Changes to a minibinder against Deterin

The starting design was a 72-residue, three-helix minibinder against Deterin, a survivin relative from flies (Cyclorrhapha).

Target sequence: MESPVVNEVAASLGGEKLEVFRKLNLLEQHRVESYKSWPFPETASCSISKMAEAGFYWTGTKRENDTATCFVCGKTLDGWEPEDDPWKEHVKHAPQCEFAKLSCPERNLTVSQFLEILGTVVKGSIEKTCKAFKSSFVRENEKRLDEFTRNQK

Starting binder: VDEDEEDRFMLRRIIRAIEILEEGDVDEELADEFFDLLVALYFSNRSSSPRRNKREYKRRLRRLIERVLRRQ

Computed backbone of the complex, before any changes:
Amino acid sequence: MESPVVNEVAASLGGEKLEVFRKLNLLEQHRVESYKSWPFPETASCSISKMAEAGFYWTGTKRENDTATCFVCGKTLDGWEPEDDPWKEHVKHAPQCEFAKLSCPERNLTVSQFLEILGTVVKGSIEKTCKAFKSSFVRENEKRLDEFTRNQK
Amino acid sequence: VDEDEEDRFMLRRIIRAIEILEEGDVDEELADEFFDLLVALYFSNRSSSPRRNKREYKRRLRRLIERVLRRQ
């Protein structure tokens, strides 16, 4: 029997289905395209190409331009040096990440491996959205309770 | 081993098809069908459903990939 979570993952792929993939940085090329101001050349071990290959997309700013985040586990790393190996840093700092565990670039994945990564990414996105919604709901209820308590004096 | 290489080759074609469909030049119904097959294959891999379902989804997906690639 399929679980409700698995059915929810299927439903979340609706809408403008392929635009969702770009928003999730699912494809290596999506991650390459995310880099707007990366401080290392293509000759570096942590070049844009190598970063994207290892699952990192750019989440930096003009002032802090070496911040990158994994599309699967959400680990965010900065303080990169030209000699850093993105796969090694990924495994070191996020050993539980399914993509880091594979340490396998997109071009060498099997279909089954890709689909597992897709499922993990989509499930994580749903969970993140639900957590944000729950937090907003709790905060609003706390405000209303505080107001009610003050007004009963 | 050869099966793994064929599967990797299939994934590279899937990725290329996704890239083409993302360009927005292709029929939205084709994109929807492509997505639905990916989802169906994902669930067939995680369930104890009959192996014929997995083979059928792969066969349909391969044909859709060919249709997408031909439009380029």
């Amino acid at each position: 029997m399929e679980s409700p979570v698995v059915n929810e993952v299927a439903a979340s792929l609706g809408g403008e289905k392929l635009e969702v993939f770009r928003k999730l940085n699912l494809l290596e090329q999506h991650r390459v395209e995310s880099y707007k101001s990366w401080p290392f050349p293509e000759t570096a071990s942590c070049s844009i190409s190598k970063m994207a290959e290892a699952g990192f997309y750019w989440t930096g700013t003009k002032r802090e331009n070496d911040t990158a985040t994994c599309f699967v586990c959400g680990k965010t790393l900065d303080g990169w040096e030209p000699e850093d190996d993105p796969w090694k840093e990924h495994v070191k700092h996020a050993p539980q990440c399914e993509f880091a565990k594979l340490s396998c670039p997109e071009r060498n994945l099997t279909v089954s491996q890709f689909l597992e990564i897709l499922g993990t990414v989509v499930k994580g996105s749903i969970e993140k959205t639900c957590k944000a919604f729950k937090s907003s709901f709790v905060r609003e209820n706390e405000k209303r309770l505080d107001e009610f308590t003050r007004n009963q004096k | 081993v050869d099966e793994d290489e064929e599967d990797r080759f299939m994934l590279r074609r899937i990725i290329r098809a996704i890239e083409i469909l993302e360009e927005g030049d292709v029929d939205e119904e084709l994109a929807d069908e492509f997505f639905d097959l990916l989802v169906a294959l994902y669930f067939s891999n995680r369930s104890s459903s009959p192996r014929r379902n997995k083979r059928e989804y792969k066969r349909r997906l391969r044909r859709l990939i060919e249709r997408v690639l031909r439009r380029q």

Binder helix 1 lay along the target's 106–110 loop, with L11 against target L109, T110, V111 and F114, and reached target R22 and H30 through E22. On binder helix 2, F35 rested on target K17, L18 and F21, while L41 and Y42 met target L115. All structures and outcomes here were computed, from models assessed at the interface, and none was measured. Each design was made from, and compared with, the best one so far, called the baseline. Changed residues are always the binder's.

1. E22->D with N45->H left predicted affinity about the same. The shorter aspartate kept the salt bridge to target R22 but gave up the hydrogen bond to target H30 and the packing on target L18. Histidine only grazed target S112, to which asparagine had hydrogen-bonded. These losses seemed to cost little here, and the starting design remained the baseline.

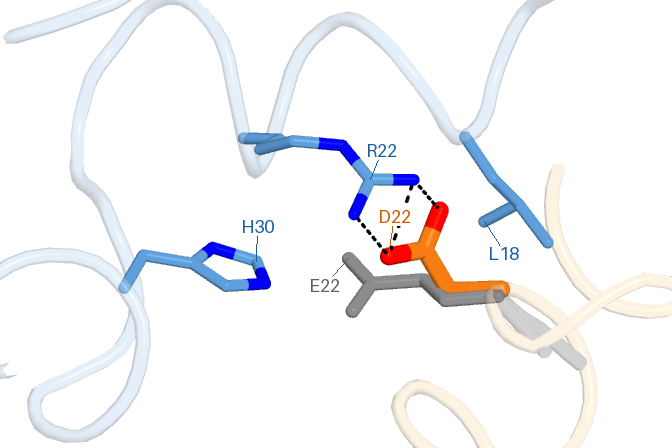
E22->D near target L18, R22 and H30, with the old binder laid onto the new pose; in the close-ups the old side chain is gray, the new one orange and the target blue. Here and below, any dashes link polar atoms that lie close in one sampled model; only those that persist from model to model count as bonds in the text.

2. E19->T and D32->Q made no appreciable difference to computed binding. Position 19 only skimmed the target with either side chain. Glutamine replaced the salt bridge to target K17 with a hydrogen bond and packing, and binder D36 also lost its bridge to that lysine. Charge pairing with K17 therefore appeared dispensable. Neither change was kept.

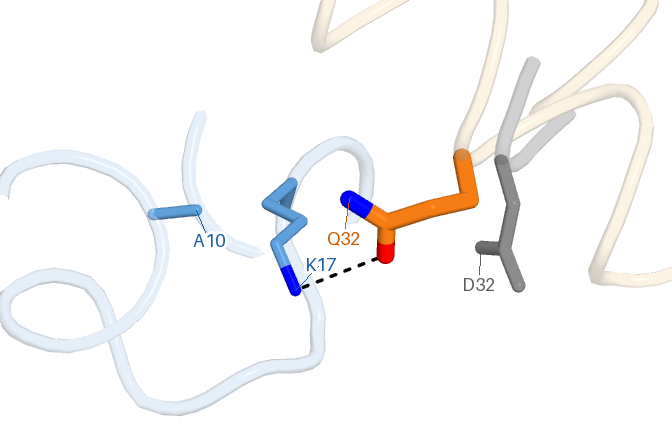
D32->Q with target A10 and K17.

3. With R12->N and I15->F, the design was predicted to bind far more weakly and was discarded. Arginine had hydrogen-bonded to the backbone of target R107, and isoleucine had packed on target L27 and E106. The new complex could not be modelled with confidence, so its contacts were unknown. A phenyl ring may have been too bulky for position 15, though the two changes were not separated.

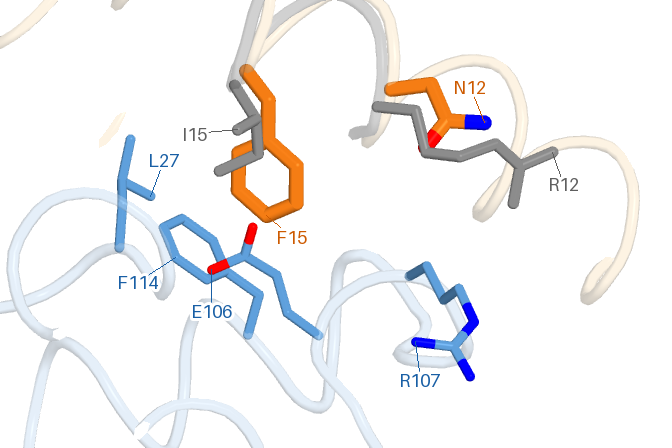
I15->F and R12->N near target L27, E106, R107 and F114.

4. E22->P and D36->L scored about level with the baseline, which stood. Proline retained only the packing on target L18, and leucine traded the salt bridge with target K17 for contact with target A10. Binder R8 and R12 lost their hydrogen bonds to the target loop, while binder I18 gained target F114 and binder F43 gained target V5 and V9. New hydrophobic packing may have offset the polar losses.

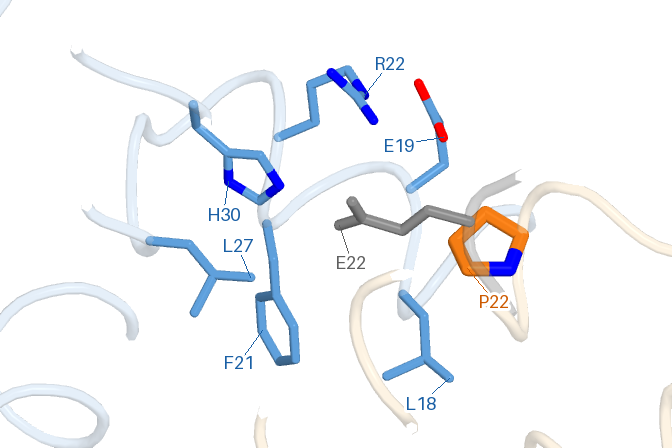
E22->P among target L18, F21, R22 and H30.

5. R12->Y together with E19->K was expected neither to help nor to hurt, and was not retained. Tyrosine lost the hydrogen bond to the backbone of target R107 and found no lasting partner, while lysine settled against target L27. The R107 bond thus looked nonessential, which pointed suspicion in design 3 toward the phenylalanine.

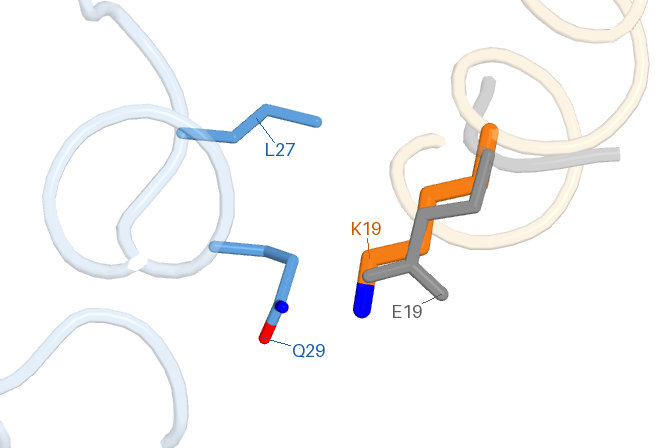
E19->K beside target L27 and Q29.

6. Computed binding went down sharply with L11->P, R12->M and I15->L, and the baseline was unchanged. The original residues had lined the target loop and touched target L27, V111 and F114; the new design had no reliable placement. Proline was the likeliest cause, since it lacks the backbone NH that a helix needs and here replaced a well-packed leucine. The other changes could also have contributed.

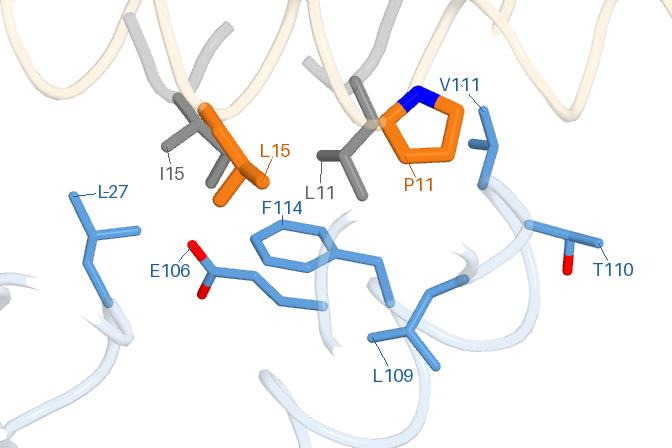
L11->P and I15->L near target L27, E106, L109, V111 and F114.

7. Y42->F with N45->H increased predicted affinity. Without the hydroxyl, the ring at 42 kept target L115 and G119 and added target L118, a hydrophobic setting suited to phenylalanine. Histidine exchanged the hydrogen bond to target S112 for one to target E116 and packed on target S112 and L115. Binder D7 gained a hydrogen bond to the target S112 backbone, although binder I14 left target V111. Histidine had barely engaged in design 1, so the two changes may have cooperated. This design became the baseline.

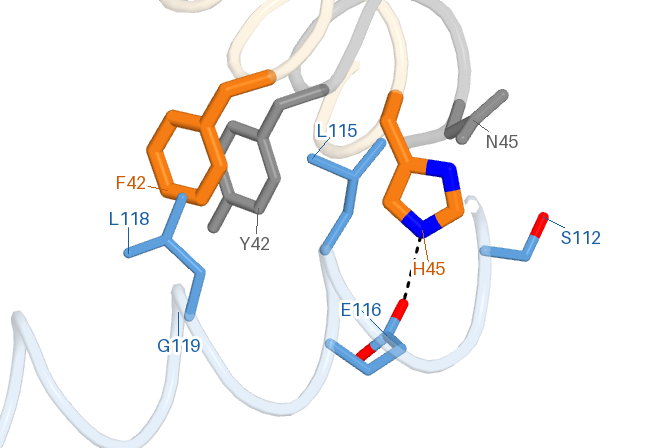
Y42->F and N45->H with target S112, L115, E116, L118 and G119.

8. The design carrying M10->L and E28->Q was predicted to bind more tightly, and both changes were carried forward. Leucine packed on target V111 as methionine had, and binder K58 now joined it. Glutamate had rested on target G14, whereas glutamine hydrogen-bonded to the backbone of target G15. A neutral amide, able to donate as well as accept hydrogen bonds, plausibly suited this glycine-rich stretch, but neither change was tested alone.

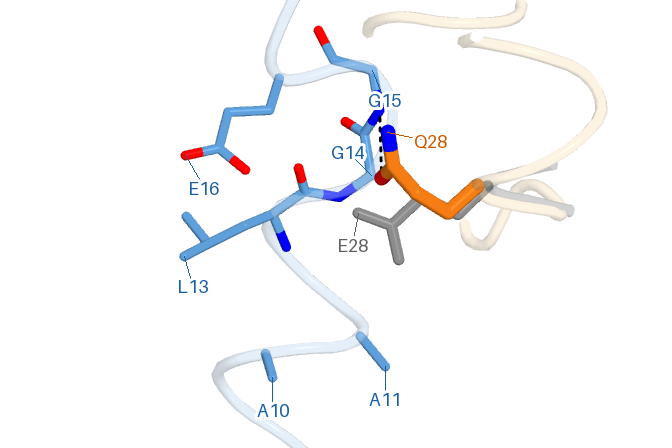
E28->Q beside target L13, G14, G15 and E16.

9. I15->V, R46->Q and R51->H raised computed binding and gave a new baseline. The smaller valine preserved packing on target L27 and E106. Arginine 46, initially paired with target E116, had by now only a glancing contact with target G119; glutamine instead hydrogen-bonded to the backbone of target L115. Position 51 had no steady contact before or after. The new hydrogen bond was a plausible source of the gain, though the credit could not be divided.

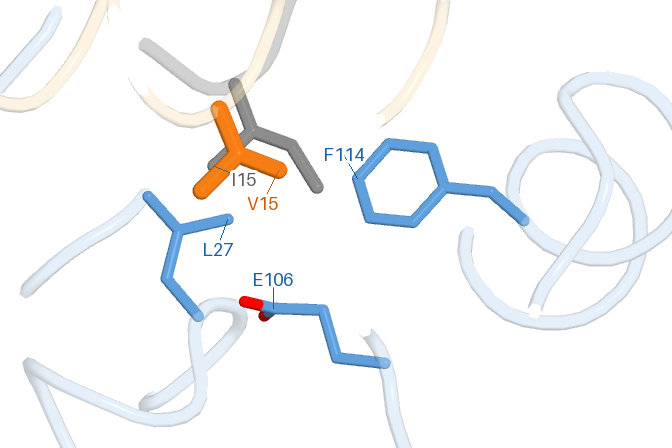
I15->V with target L27, E106 and F114.

10. Predicted affinity decreased greatly with E22->D, L41->A and S48->G, so all were dropped. Aspartate kept the bonds to target R22 and H30 but no longer packed on H30, and lay near the like charge of target E19. Alanine scarcely reached target L115, which leucine had covered, and binder F42 lost that contact too. Loop position 48 stayed clear of the target. Thinner packing and charge repulsion could both have mattered.

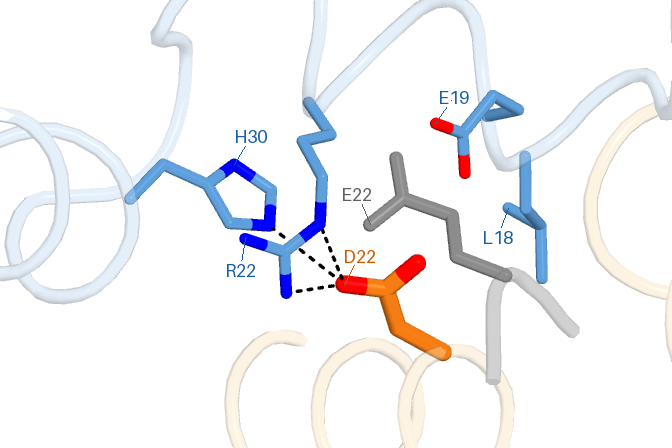
E22->D near target L18, E19, R22 and H30.

11. E22->A, D32->L and L41->Y were expected to hurt badly and were not adopted. No trustworthy model of the complex emerged, leaving the cause uncertain. Alanine could not reproduce glutamate's bonds to target R22 and H30, and leucine's side chain could not make the hydrogen bond that D32 now formed with the backbone of target G14. Tyrosine might also have crowded target L115.

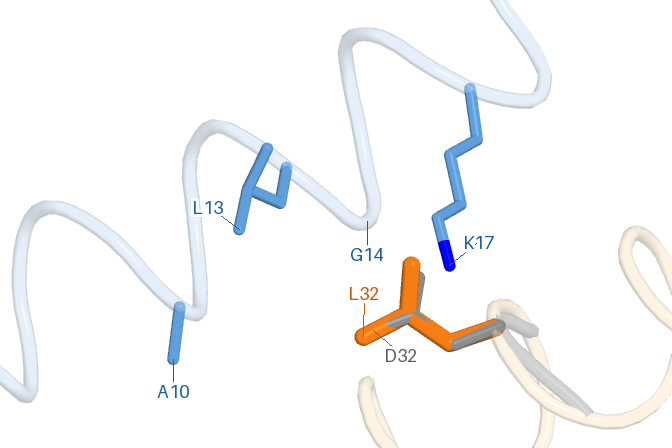
D32->L near target A10, L13, G14 and K17, with the variant laid onto the earlier design's pose.

12. The combination of R8->S, D32->Y and F35->E was inferior by the score, and the baseline held. Serine hydrogen-bonded to the backbone of target N108 and L109 but lacked arginine's packing along the loop. Tyrosine lost aspartate's contacts with target G14 and K17. Glutamate kept only target L18 from the patch phenylalanine had covered, and sat close to target E16. An acid was probably ill suited to a greasy surface beside another acid, although every changed position had lost packing.

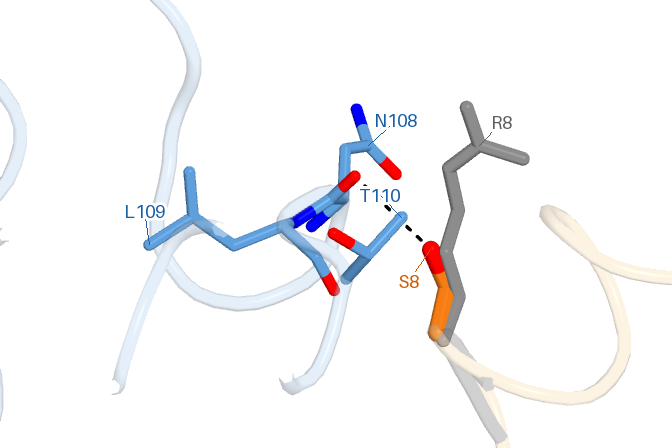
R8->S beside target N108, L109 and T110.

13. With D4->E and D32->N, computed binding was essentially unchanged, and neither was kept. The longer glutamate packed on target T110, which aspartate had only brushed. Asparagine stayed against target K17 but lost the hydrogen bond to the backbone of target G14. As in design 2, a neutral amide appeared acceptable at position 32.

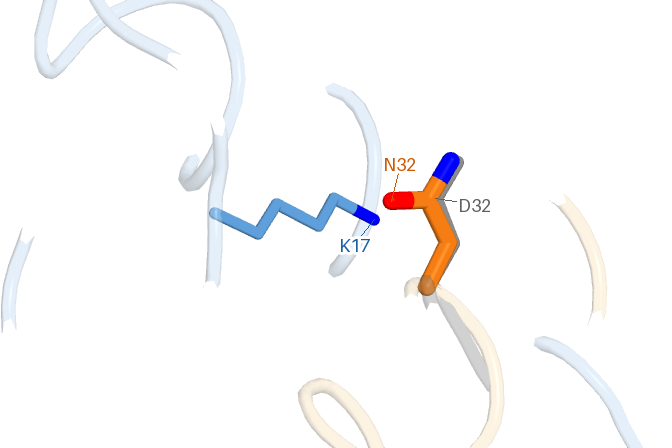
D32->N beside target K17, with the old binder laid onto the new pose.

14. L11->H, E22->D and L41->A lowered predicted affinity steeply and were rejected. Histidine kept leucine's packing partners and added a hydrogen bond to the backbone of target E106. Aspartate held target R22 but lost target H30. Alanine still touched target L115, yet neighboring binder F42 came away from target L115 and L118. New packing by binder I14, H45 and Y57 evidently did not compensate. As in design 10, shortening residues 22 and 41 coincided with a loosened F42.

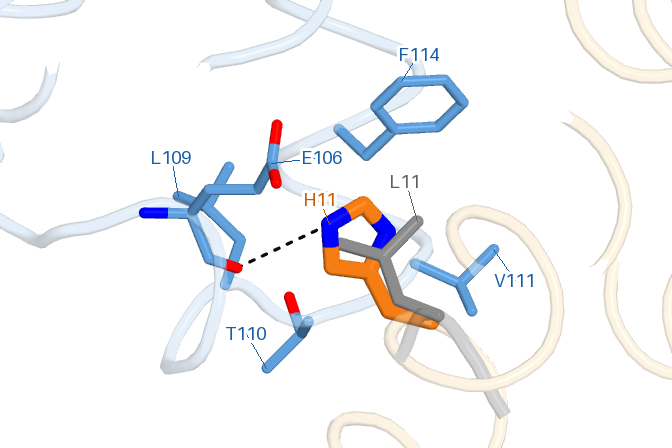
L11->H with target E106, L109, T110, V111 and F114.

15. E22->D paired with L61->F was predicted to bind much more weakly, leaving the baseline in place. Aspartate again kept target R22 and lost target H30, and binder D7 lost its hydrogen bond to the target S112 backbone. Position 61 made no steady target contact with either residue, though phenylalanine could have disturbed the binder's own packing. The contacts did not explain so large a fall, since similar losses at position 22 had been tolerated in designs 1 and 4. Any need for glutamate seemed to depend on the surrounding sequence.

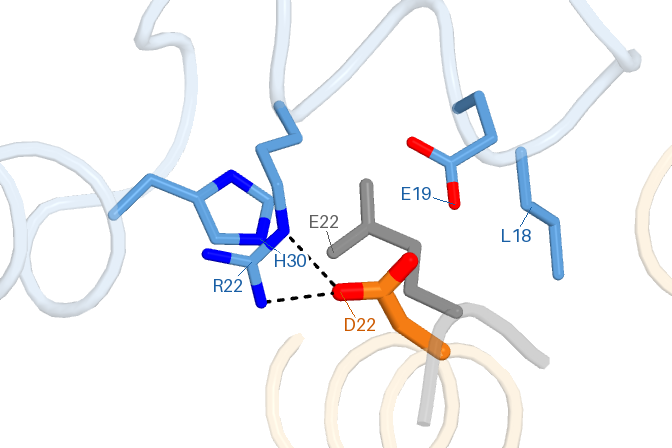
E22->D with target L18, E19, R22 and H30.

16. L11->H with R71->L came out about even by the score and was not carried forward. Histidine again packed on target L109, T110, V111 and F114, as leucine had, and hydrogen-bonded to the target E106 backbone, while binder E19 came near the like charge of E106. Position 71 stayed off the interface. Histidine thus seemed tolerable, suggesting that the fall in design 14 arose mainly at positions 22 and 41.

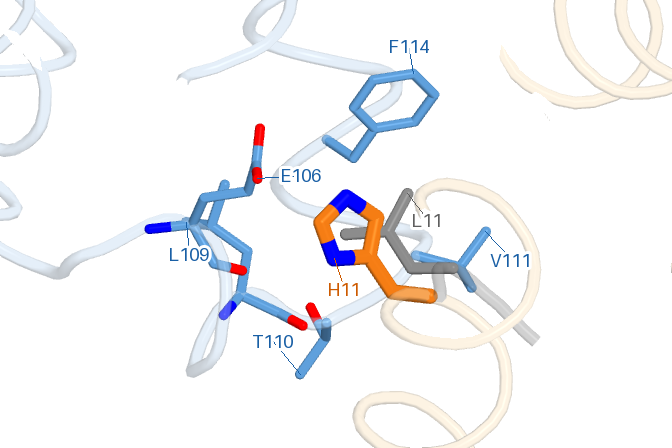
L11->H against target E106, L109, T110, V111 and F114.

The best design overall was design 9, which carried M10->L, I15->V, E28->Q, Y42->F, N45->H, R46->Q and R51->H. It was predicted to bind far more tightly than the start, and its interface was modelled with confidence.

Final binder: VDEDEEDRFLLRRIVRAIEILEEGDVDQELADEFFDLLVALFFSHQSSSPHRNKREYKRRLRRLIERVLRRQ

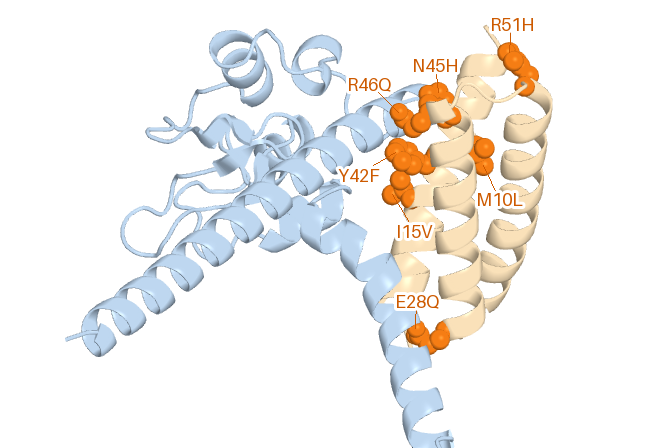
The whole final complex, with the target pale blue, the binder pale orange and the side chains that differ from the start as orange spheres.

The predictions favored hydrophobic packing edged with hydrogen bonds, many to the target's backbone. On binder helix 1, they favored D7 and R8 along target N108–S112, leucine at 10 on target V111, leucine or histidine at 11 against target F114, a compact branched residue at 15 on target L27, and glutamate at 22 reaching target R22 and H30. On binder helix 2, they favored glutamine at 28, aspartate or an amide at 32, and phenylalanine at 35 over target L18 and F21. Around target L115, they favored leucine at 41, phenylalanine at 42, histidine at 45 and glutamine at 46. Because changes came in groups, the warnings are inferences: the predictions argued against proline at 11, a bulky ring at 15, an acid at 35, alanine or tyrosine at 41 and, once the rest of the interface had improved, a shorter side chain at 22.